## The starting design

The target was the bacterial flagellar secretion chaperone FliS: MNTMKEANMRPSMYRNNVNKYAAVQNEAALEDASPHKLIQMLMSGFLMRVNAAKGAIDRGDFEGKSEQISKAIAIVGGLTDGLNAEEGGEIAENLSNLYSYINNRLFQASSENDIAILDEVAGLMRELKEAWDAIPERYL

The starting binder was a nanobody: QLQLVESGGGLVQAGGSMRLSCAASGSISGYIMGWHRQAPGKQRELVAAIADDVDLYDDSVKGRFTISRDNTKNTVYLQMNSLKVEDTAVYYCARHEFGSGYRAYWGQGTQVTVSS

Structure prediction before any mutation:
Amino acid sequence: MNTMKEANMRPSMYRNNVNKYAAVQNEAALEDASPHKLIQMLMSGFLMRVNAAKGAIDRGDFEGKSEQISKAIAIVGGLTDGLNAEEGGEIAENLSNLYSYINNRLFQASSENDIAILDEVAGLMRELKEAWDAIPERYL
Amino acid sequence: QLQLVESGGGLVQAGGSMRLSCAASGSISGYIMGWHRQAPGKQRELVAAIADDVDLYDDSVKGRFTISRDNTKNTVYLQMNSLKVEDTAVYYCARHEFGSGYRAYWGQGTQVTVSS
């Protein structure tokens, strides 16, 4: 149990931190090149893959589970690569740590076929996605 | 300098299909590639993206469009099925880059016109 790490990622903290981080990324982007929608699609894709992995475990389709978890890990890789560590500072570092945690949990969930771990990481990503989706348009 | 050249656009009837290609002059491996579109009077919007072997779609095209890539040919594809008049737009290929800041490289675009 990493209570202190989870406390740093409460929804209210995500919202404020995600707003500041998005403003930094979008300031560097050209008018028509905002990464906001791309990151939304990555987060939705992650949740879909985790849900499919849970269904595969329920059916005993362990090859399908491994495929879906592998794709979820690749999506987290894209989210990690999307961080602007130079301009994002502590917020980007906190997100990087969260993504690393999520990937470690995904490896464990796949090894143990543990749906509860999949529920945990889906919950974390859902909170992040909620904050990301709520970014005011003026910051986009 | 990286060049992205889209091809395959043109006129098609509603309900039809069309395949777009994006040839890159450099590597696309390890990057997130995207297809975007810009309808007259609207902002350019991301409609599909591919990260490694994971394809992602905007809800407006999900189930109708398929993005794919061939890293050995440095080419990205967009298969568009069940086309609607509202899909009419200039379609742009992009290579999305992250790091010290977000940047995207864009092609010149290819016109897709869907007639009723």
């Amino acid at each position: 149990m990493n209570t202190m790490k989870e406390a740093n990622m409460r929804p209210s903290m995500y919202r404020n931190n995600v707003n500041k981080y998005a403003a930094v990324q979008n300031e560097a982007a050209l008018e028509d090149a905002s990464p906001h929608k791309l990151i939304q699609m990555l987060m939705s894709g992650f949740l879909m893959r985790v849900n499919a992995a849970k269904g595969a475990i329920d059916r005993g389709d362990f090859e399908g589970k491994s495929e879906q978890i592998s794709k979820a890990i690749a999506i987290v890789g894209g989210l990690t690569d999307g961080l602007n560590a130079e301009e994002g500072g502590e917020i980007a570092e906190n997100l990087s740590n969260l993504y690393s945690y999520i990937n470690n949990r995904l490896f464990q969930a796949s090894s143990e076929n543990d749906i509860a771990i999949l529920d945990e990481v889906a919950g974390l990503m859902r909170e992040l996605k909620e904050a990301w989706d709520a970014i005011p348009e003026r910051y986009l | 300098q990286l060049q992205l050249v889209e091809s395959g656009g043109g006129l098609v009837q509603a309900g039809g299909s069309m395949r777009l290609s994006c040839a890159a002059s450099g590597s696309i491996s390890g990057y997130i590639m995207g297809w975007h579109r810009q309808a007259p009077g609207k902002q350019r919007e991301l409609v599909a993206a591919i990260a490694d072997d994971v394809d992602l779609y905007d809800d407006s095209v999900k189930g109708r469009f398929t993005i794919s890539r061939d890293n050995t040919k440095n080419t990205v594809y967009l298969q568009m099925n069940s086309l609607k008049v509202e899909d009419t737009a200039v379609y742009y290929c992009a290579r999305h880059e992250f790091g010290s800041g977000y940047r995207a490289y864009w092609g010149q675009g290819t016109q897709v016109t869907v007639s009723s």

All structures and outcomes here were computed, and none was confirmed by experiment. Residues are numbered sequentially along each chain, without antibody numbering.

The nanobody lay across a largely helical surface. Its Ile32, Leu46, His96 and Phe98 gathered around target Leu38, while Leu56 covered target Met41 and Leu42, and Val54 met target Lys71 and Ile75. Binder Asp55 and Asp58 formed salt bridges with target Arg49 and Lys37, respectively. In CDR3, Tyr102 rested against the target loop leading into Pro35.

## Variant 1

Once Ala49→Val and Leu56→His were introduced, predicted binding became much weaker. In CDR2, Ala49 had grazed target Leu38 and Met41, and Leu56 had covered target Met41 and Leu42. No reliable pose emerged. Crowding by valine or histidine's polarity could each have been responsible.

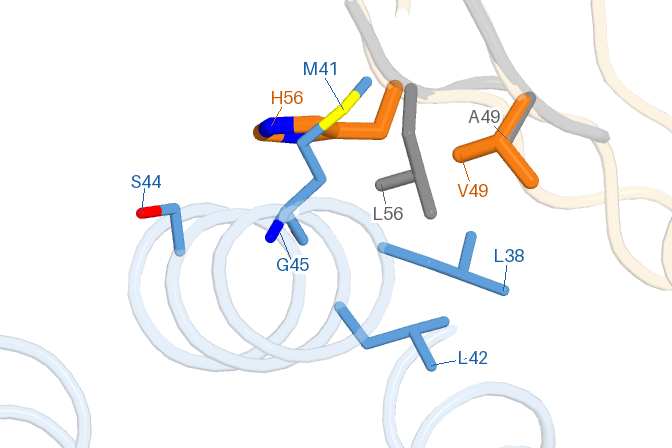
Leu56→His and Ala49→Val overlaid on the earlier pose, with old side chains gray, new ones orange, and target Leu38, Met41, Leu42, Ser44 and Gly45 blue. Only one of the repeated predictions is pictured each time, with dashes for its possible hydrogen bonds; only those that persist from model to model count as bonds in the text.

## Variant 2

Ile32→Pro lost to the best design so far in predicted binding. Ile32, in CDR1, had leaned on target Leu38. The variant could not be placed confidently, but proline may have shortened that hydrophobic reach or distorted the loop.

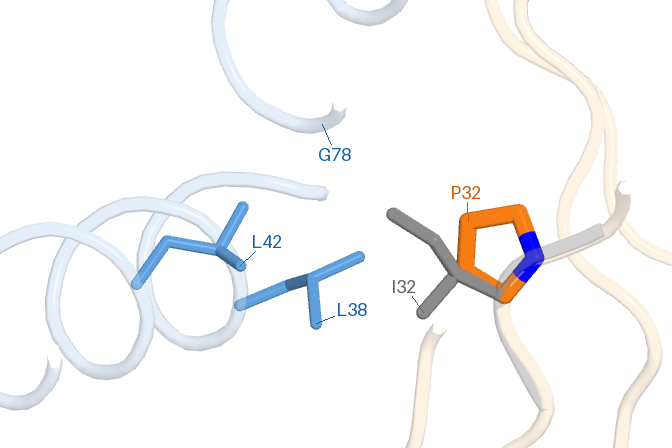
Ile32→Pro overlaid on the earlier pose, near target Leu38, Leu42 and Gly78.

## Variant 3

With Asp58→Tyr, binding was expected to be poorer. This CDR2 aspartate had lain against target Lys37 and paired with its charge. The new pose was uncertain, but neutral tyrosine cannot supply that salt bridge.

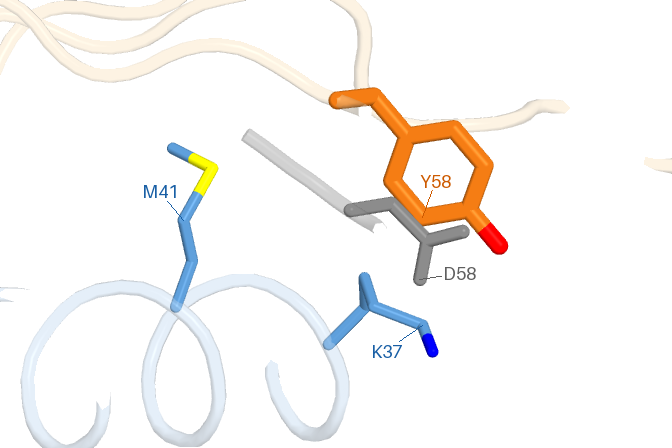
Asp58→Tyr beside target Lys37 and Met41.

## Variant 4

For Leu56→Trp with Ser100→His, predicted binding was far lower, with no dependable pose. Tryptophan may have been too bulky for leucine's place on target Met41 and Leu42. The CDR3 edit could also have disturbed Ser100's backbone hydrogen bond to target Asn84.

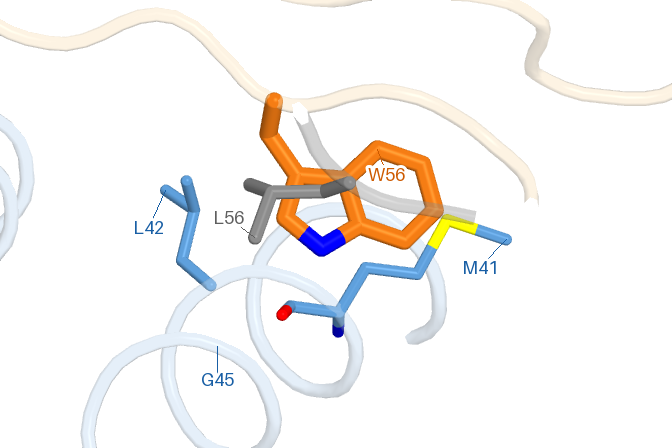
Leu56→Trp beside target Met41, Leu42 and Gly45.

## Variant 5

Once Leu56→Lys and Gly101→Phe were introduced, modelled binding became much weaker, and the pose was unresolved. Lysine plausibly brought an unwelcome charge to target Met41 and Leu42. Gly101 had only brushed target Ala28 and Asn84, but a large ring there might have strained CDR3.

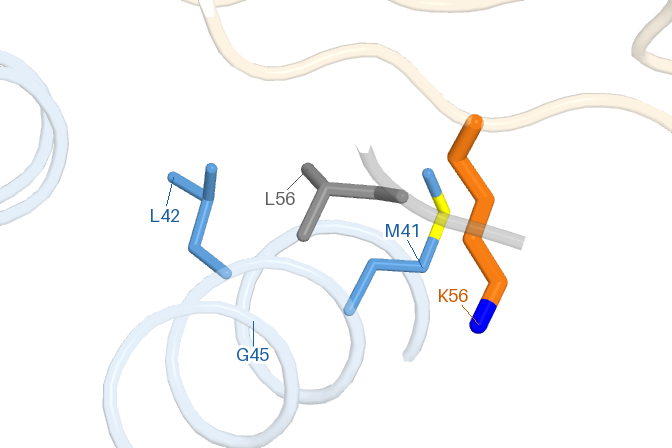
Leu56→Lys beside target Met41, Leu42 and Gly45.

## Variant 6

Tyr102→Trp fell far behind the best design so far in predicted binding. Tyrosine had fitted against target Ala29, Ala33, Ser34 and Pro35. The larger indole perhaps could not be accommodated there, though no trustworthy pose was available to show it.

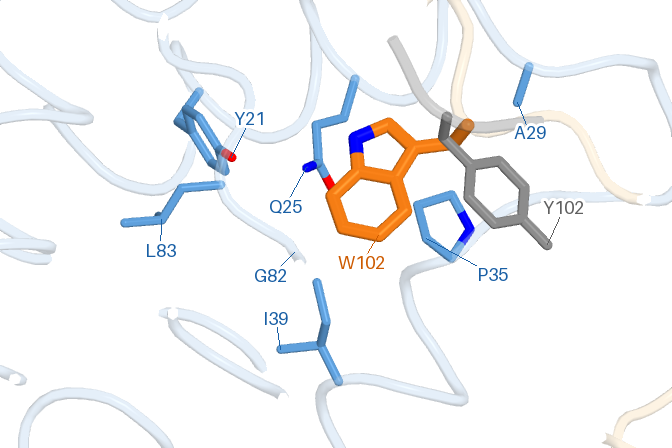
Tyr102→Trp overlaid on the earlier pose, among target residues including Gln25, Ala29, Pro35 and Gly82.

## Variant 7

With Asp58→Met, binding was expected to be much poorer, and the placement was uncertain. Like tyrosine, methionine offered target Lys37 no countercharge, suggesting that nonpolar contact could not replace the salt bridge.

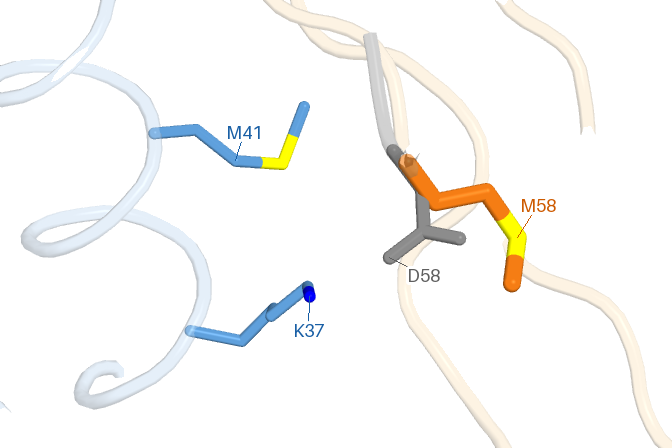
Asp58→Met overlaid on the earlier pose, near target Lys37 and Met41.

## Variant 8

For Leu56→Arg, computed binding was far lower. No reliable pose emerged, but this single edit showed that position 56 mattered by itself. A long, charged side chain probably suited target Met41 and Leu42 much less than leucine did.

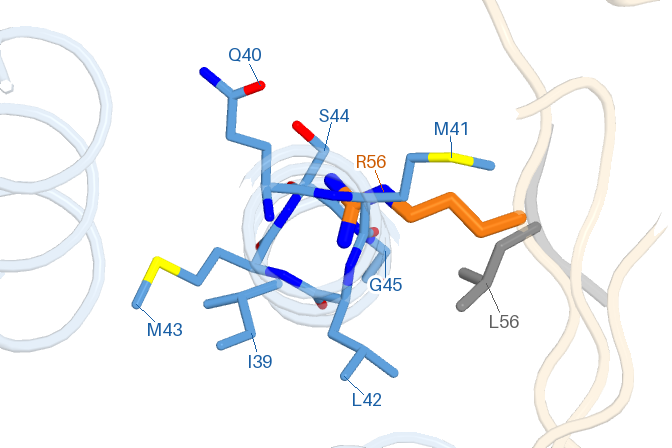
Leu56→Arg overlaid on the earlier pose, along target Ile39 through Gly45.

## Variant 9

Once Leu56→Gln was introduced, predicted binding became weaker. The binder shifted, and glutamine kept contact with target Met41 but lost target Leu42. Being polar but uncharged may explain why it cost less than arginine.

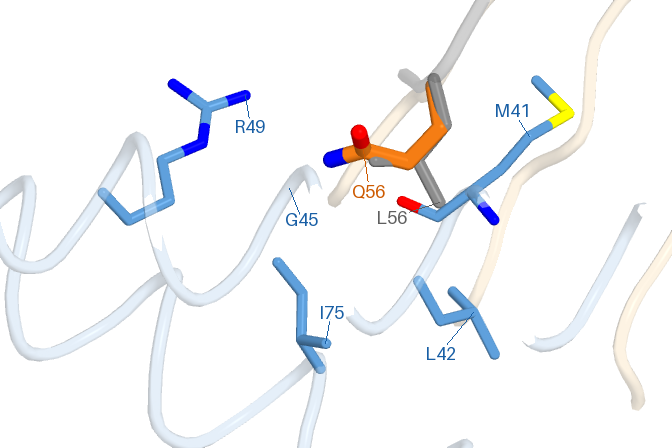
Leu56→Gln with target Met41, Leu42, Gly45, Arg49 and Ile75.

## Variant 10

Tyr57→Val with Ser100→His trailed the best design so far in modelled binding. Tyr57, in CDR2, had skimmed target Met41, and Ser100 had made a backbone hydrogen bond to target Asn84. With two edits and no dependable pose, the cause remained open.

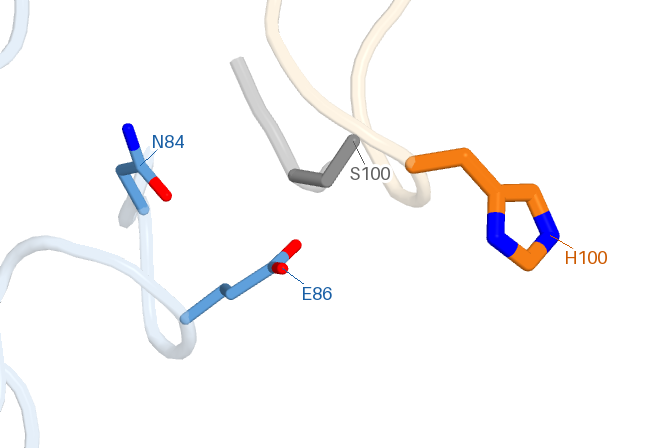
Ser100→His overlaid on the earlier pose, near target Asn84 and Glu86.

## Variant 11

With Asp55→Glu and Leu56→Pro, binding was expected to be much poorer. Glutamate retained the charge that had paired with target Arg49, whereas proline may have bent CDR2 away from target Met41 and Leu42. The pose was too uncertain to tell. The starting design remained the best design so far.

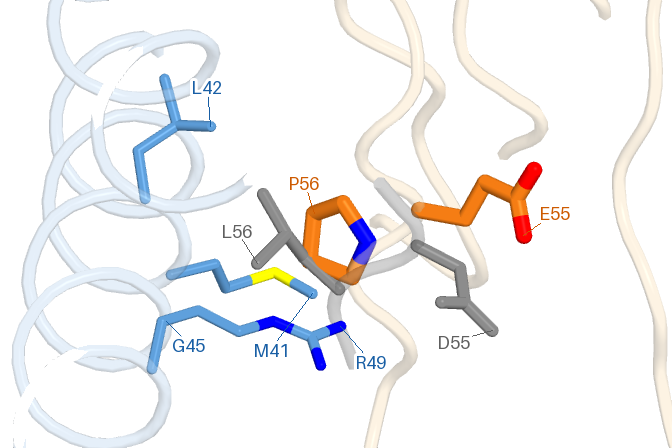
Leu56→Pro and Asp55→Glu with target Met41, Leu42, Gly45 and Arg49.

## Variant 12

For Ala51→Val with Gly101→Thr, predicted binding was higher, and both edits were kept. In CDR2, Ala51 had lacked a steady contact, but valine reached target Ile75. Thr101 only brushed target Gln25 and Ala28.

The pose shifted, bringing binder Ile32, Asp52 and Phe98 against target Gly78, Ala74 and Ile39, respectively. Phe98 left target Asp81 and Gly82, and Asp55 lost its bridge to target Arg49. Added hydrophobic packing may have outweighed those losses, though neither edit could be credited alone.

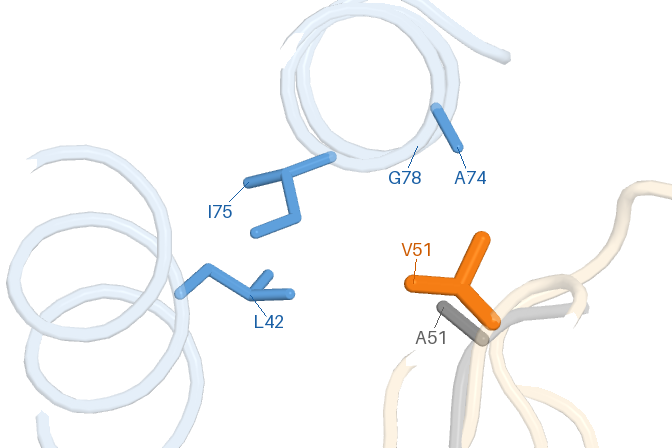
Ala51→Val with target Leu42, Ala74, Ile75 and Gly78.

## Variant 13

Once Tyr31→Lys was introduced, modelled binding became tighter, and the edit was carried forward. The CDR1 tyrosine had grazed target Asp81, while lysine found no steady partner. Elsewhere, binder Thr101 settled against target Ala28. These contacts did not clearly explain the gain.

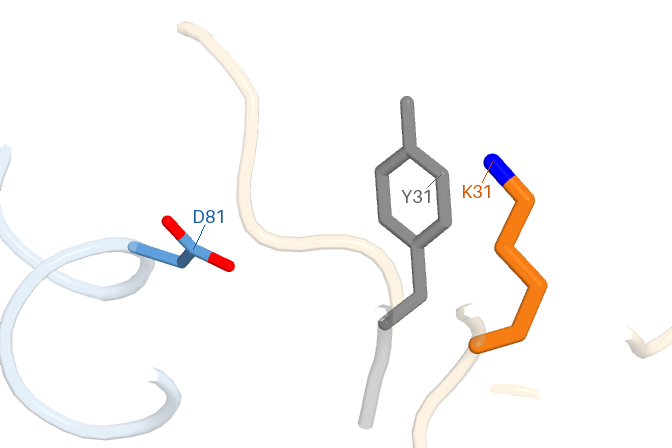
Tyr31→Lys near target Asp81.

## Variant 14

Asp55→Gly beat the best design so far in predicted binding and was kept. Aspartate's bridge to target Arg49 had reappeared before this edit, and glycine hardly reached that residue. Binder Tyr102 gained a backbone-to-backbone hydrogen bond with target Leu30, while binder Thr101 and Trp106 lost their packing against target Ala28 and Ala33, respectively. Glycine's flexibility may have been worth more than an intermittent salt bridge.

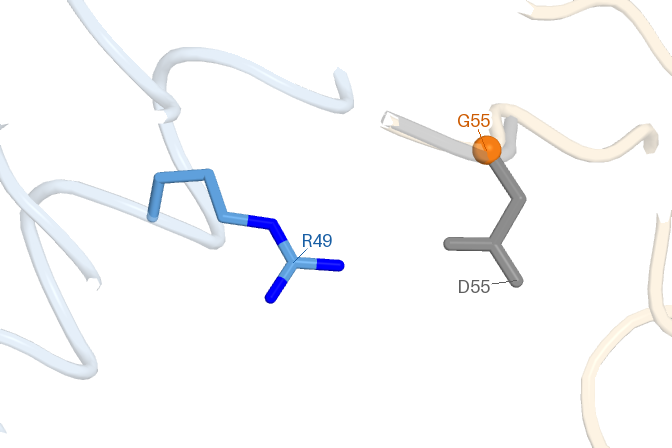
Asp55→Gly near target Arg49.

## Variant 15

With the reversal Lys31→Tyr, binding was expected to be comparable, so Lys31 stayed. Neither side chain held a steady target contact. Lysine's earlier advantage apparently did not persist alongside Gly55.

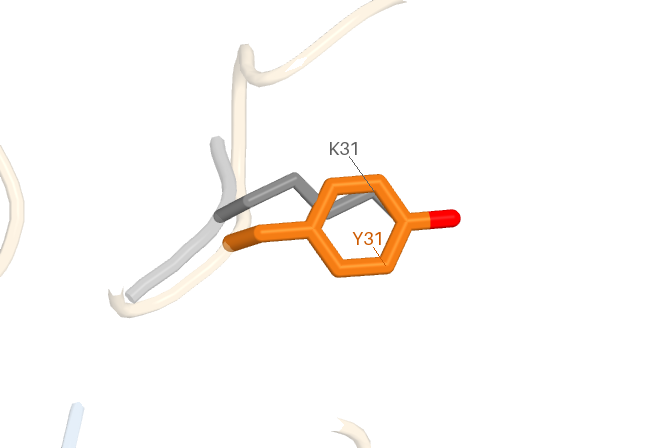
Lys31→Tyr, with no target residue close enough to draw.

## Variant 16

For Tyr102→Phe, predicted binding was steady, and Tyr102 was retained. Tyrosine had contacted target Ala29, Ala33, Ser34 and Pro35, with its backbone bonded to target Leu30. Phenylalanine instead met target Gln25, Gly82 and Asn84. The hydroxyl seemed dispensable, perhaps because the ring found compensating contacts.

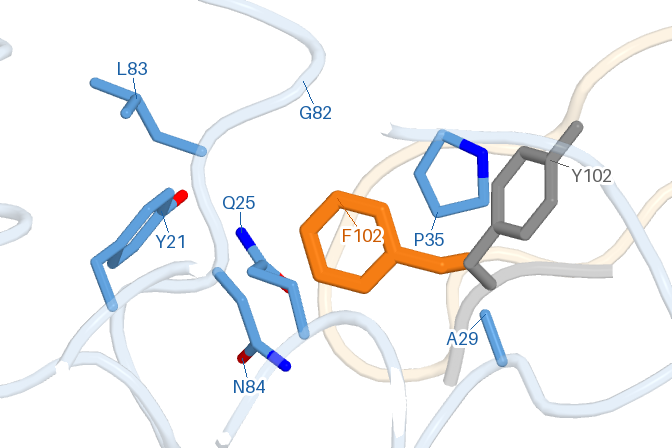
Tyr102→Phe among target residues including Gln25, Ala29, Pro35, Gly82 and Asn84.

## Variant 17

Once Ala49→Arg and Asp58→Thr were introduced, predicted binding became much weaker, and neither was kept. Arginine pressed against target Leu38, while threonine lost the hold on target Lys37. The binder shifted, and its framework Leu46 left target Lys37, Leu38 and Met41.

Binder Lys31 and Asp52 gained salt bridges with target Asp81 and Arg49, respectively, and Val51 met target Met41. These apparently could not repay the loss of central contacts.

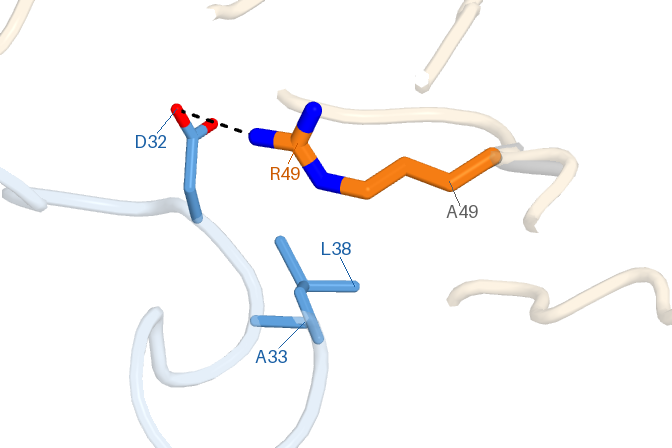
Ala49→Arg near target Asp32, Ala33 and Leu38, with the old binder overlaid on the new pose.

## The final design

The best design overall was variant 14: QLQLVESGGGLVQAGGSMRLSCAASGSISGKIMGWHRQAPGKQRELVAAIVDDVGLYDDSVKGRFTISRDNTKNTVYLQMNSLKVEDTAVYYCARHEFGSTYRAYWGQGTQVTVSS

It carried Tyr31→Lys, Ala51→Val, Asp55→Gly and Gly101→Thr, and its predicted binding was far better than the start's. In its confidently modelled interface, Leu56 also reached target Ile75, Ser100 met target Glu86, and Arg103 lay against target Leu30 while forming a salt bridge with target Glu31.

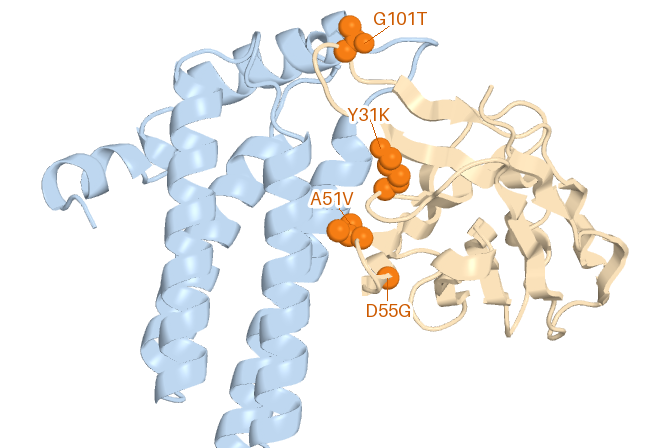
The final complex, with the target pale blue, the binder pale orange and side chains differing from the start as orange spheres.

## What this target wants

The predictions favored hydrophobic coverage of target Leu38, Met41, Leu42 and Ile75, supplied by binder Ile32, Leu46, Val54, Leu56 and Phe98, with His96 alongside. On the binder, single edits supported leucine at 56, isoleucine at 32, aspartate at 58 facing target Lys37, and tyrosine or phenylalanine at 102. Gains came around this core, from Val51 and Thr101 together, from Gly55 and, less consistently, from Lys31.

The predictions disfavored polar or charged side chains at binder position 56, proline at 32, tryptophan at 102 and loss of the negative charge at 58. Larger residues at 49 and histidine at 100 also appeared in poorer variants, but were never tried alone.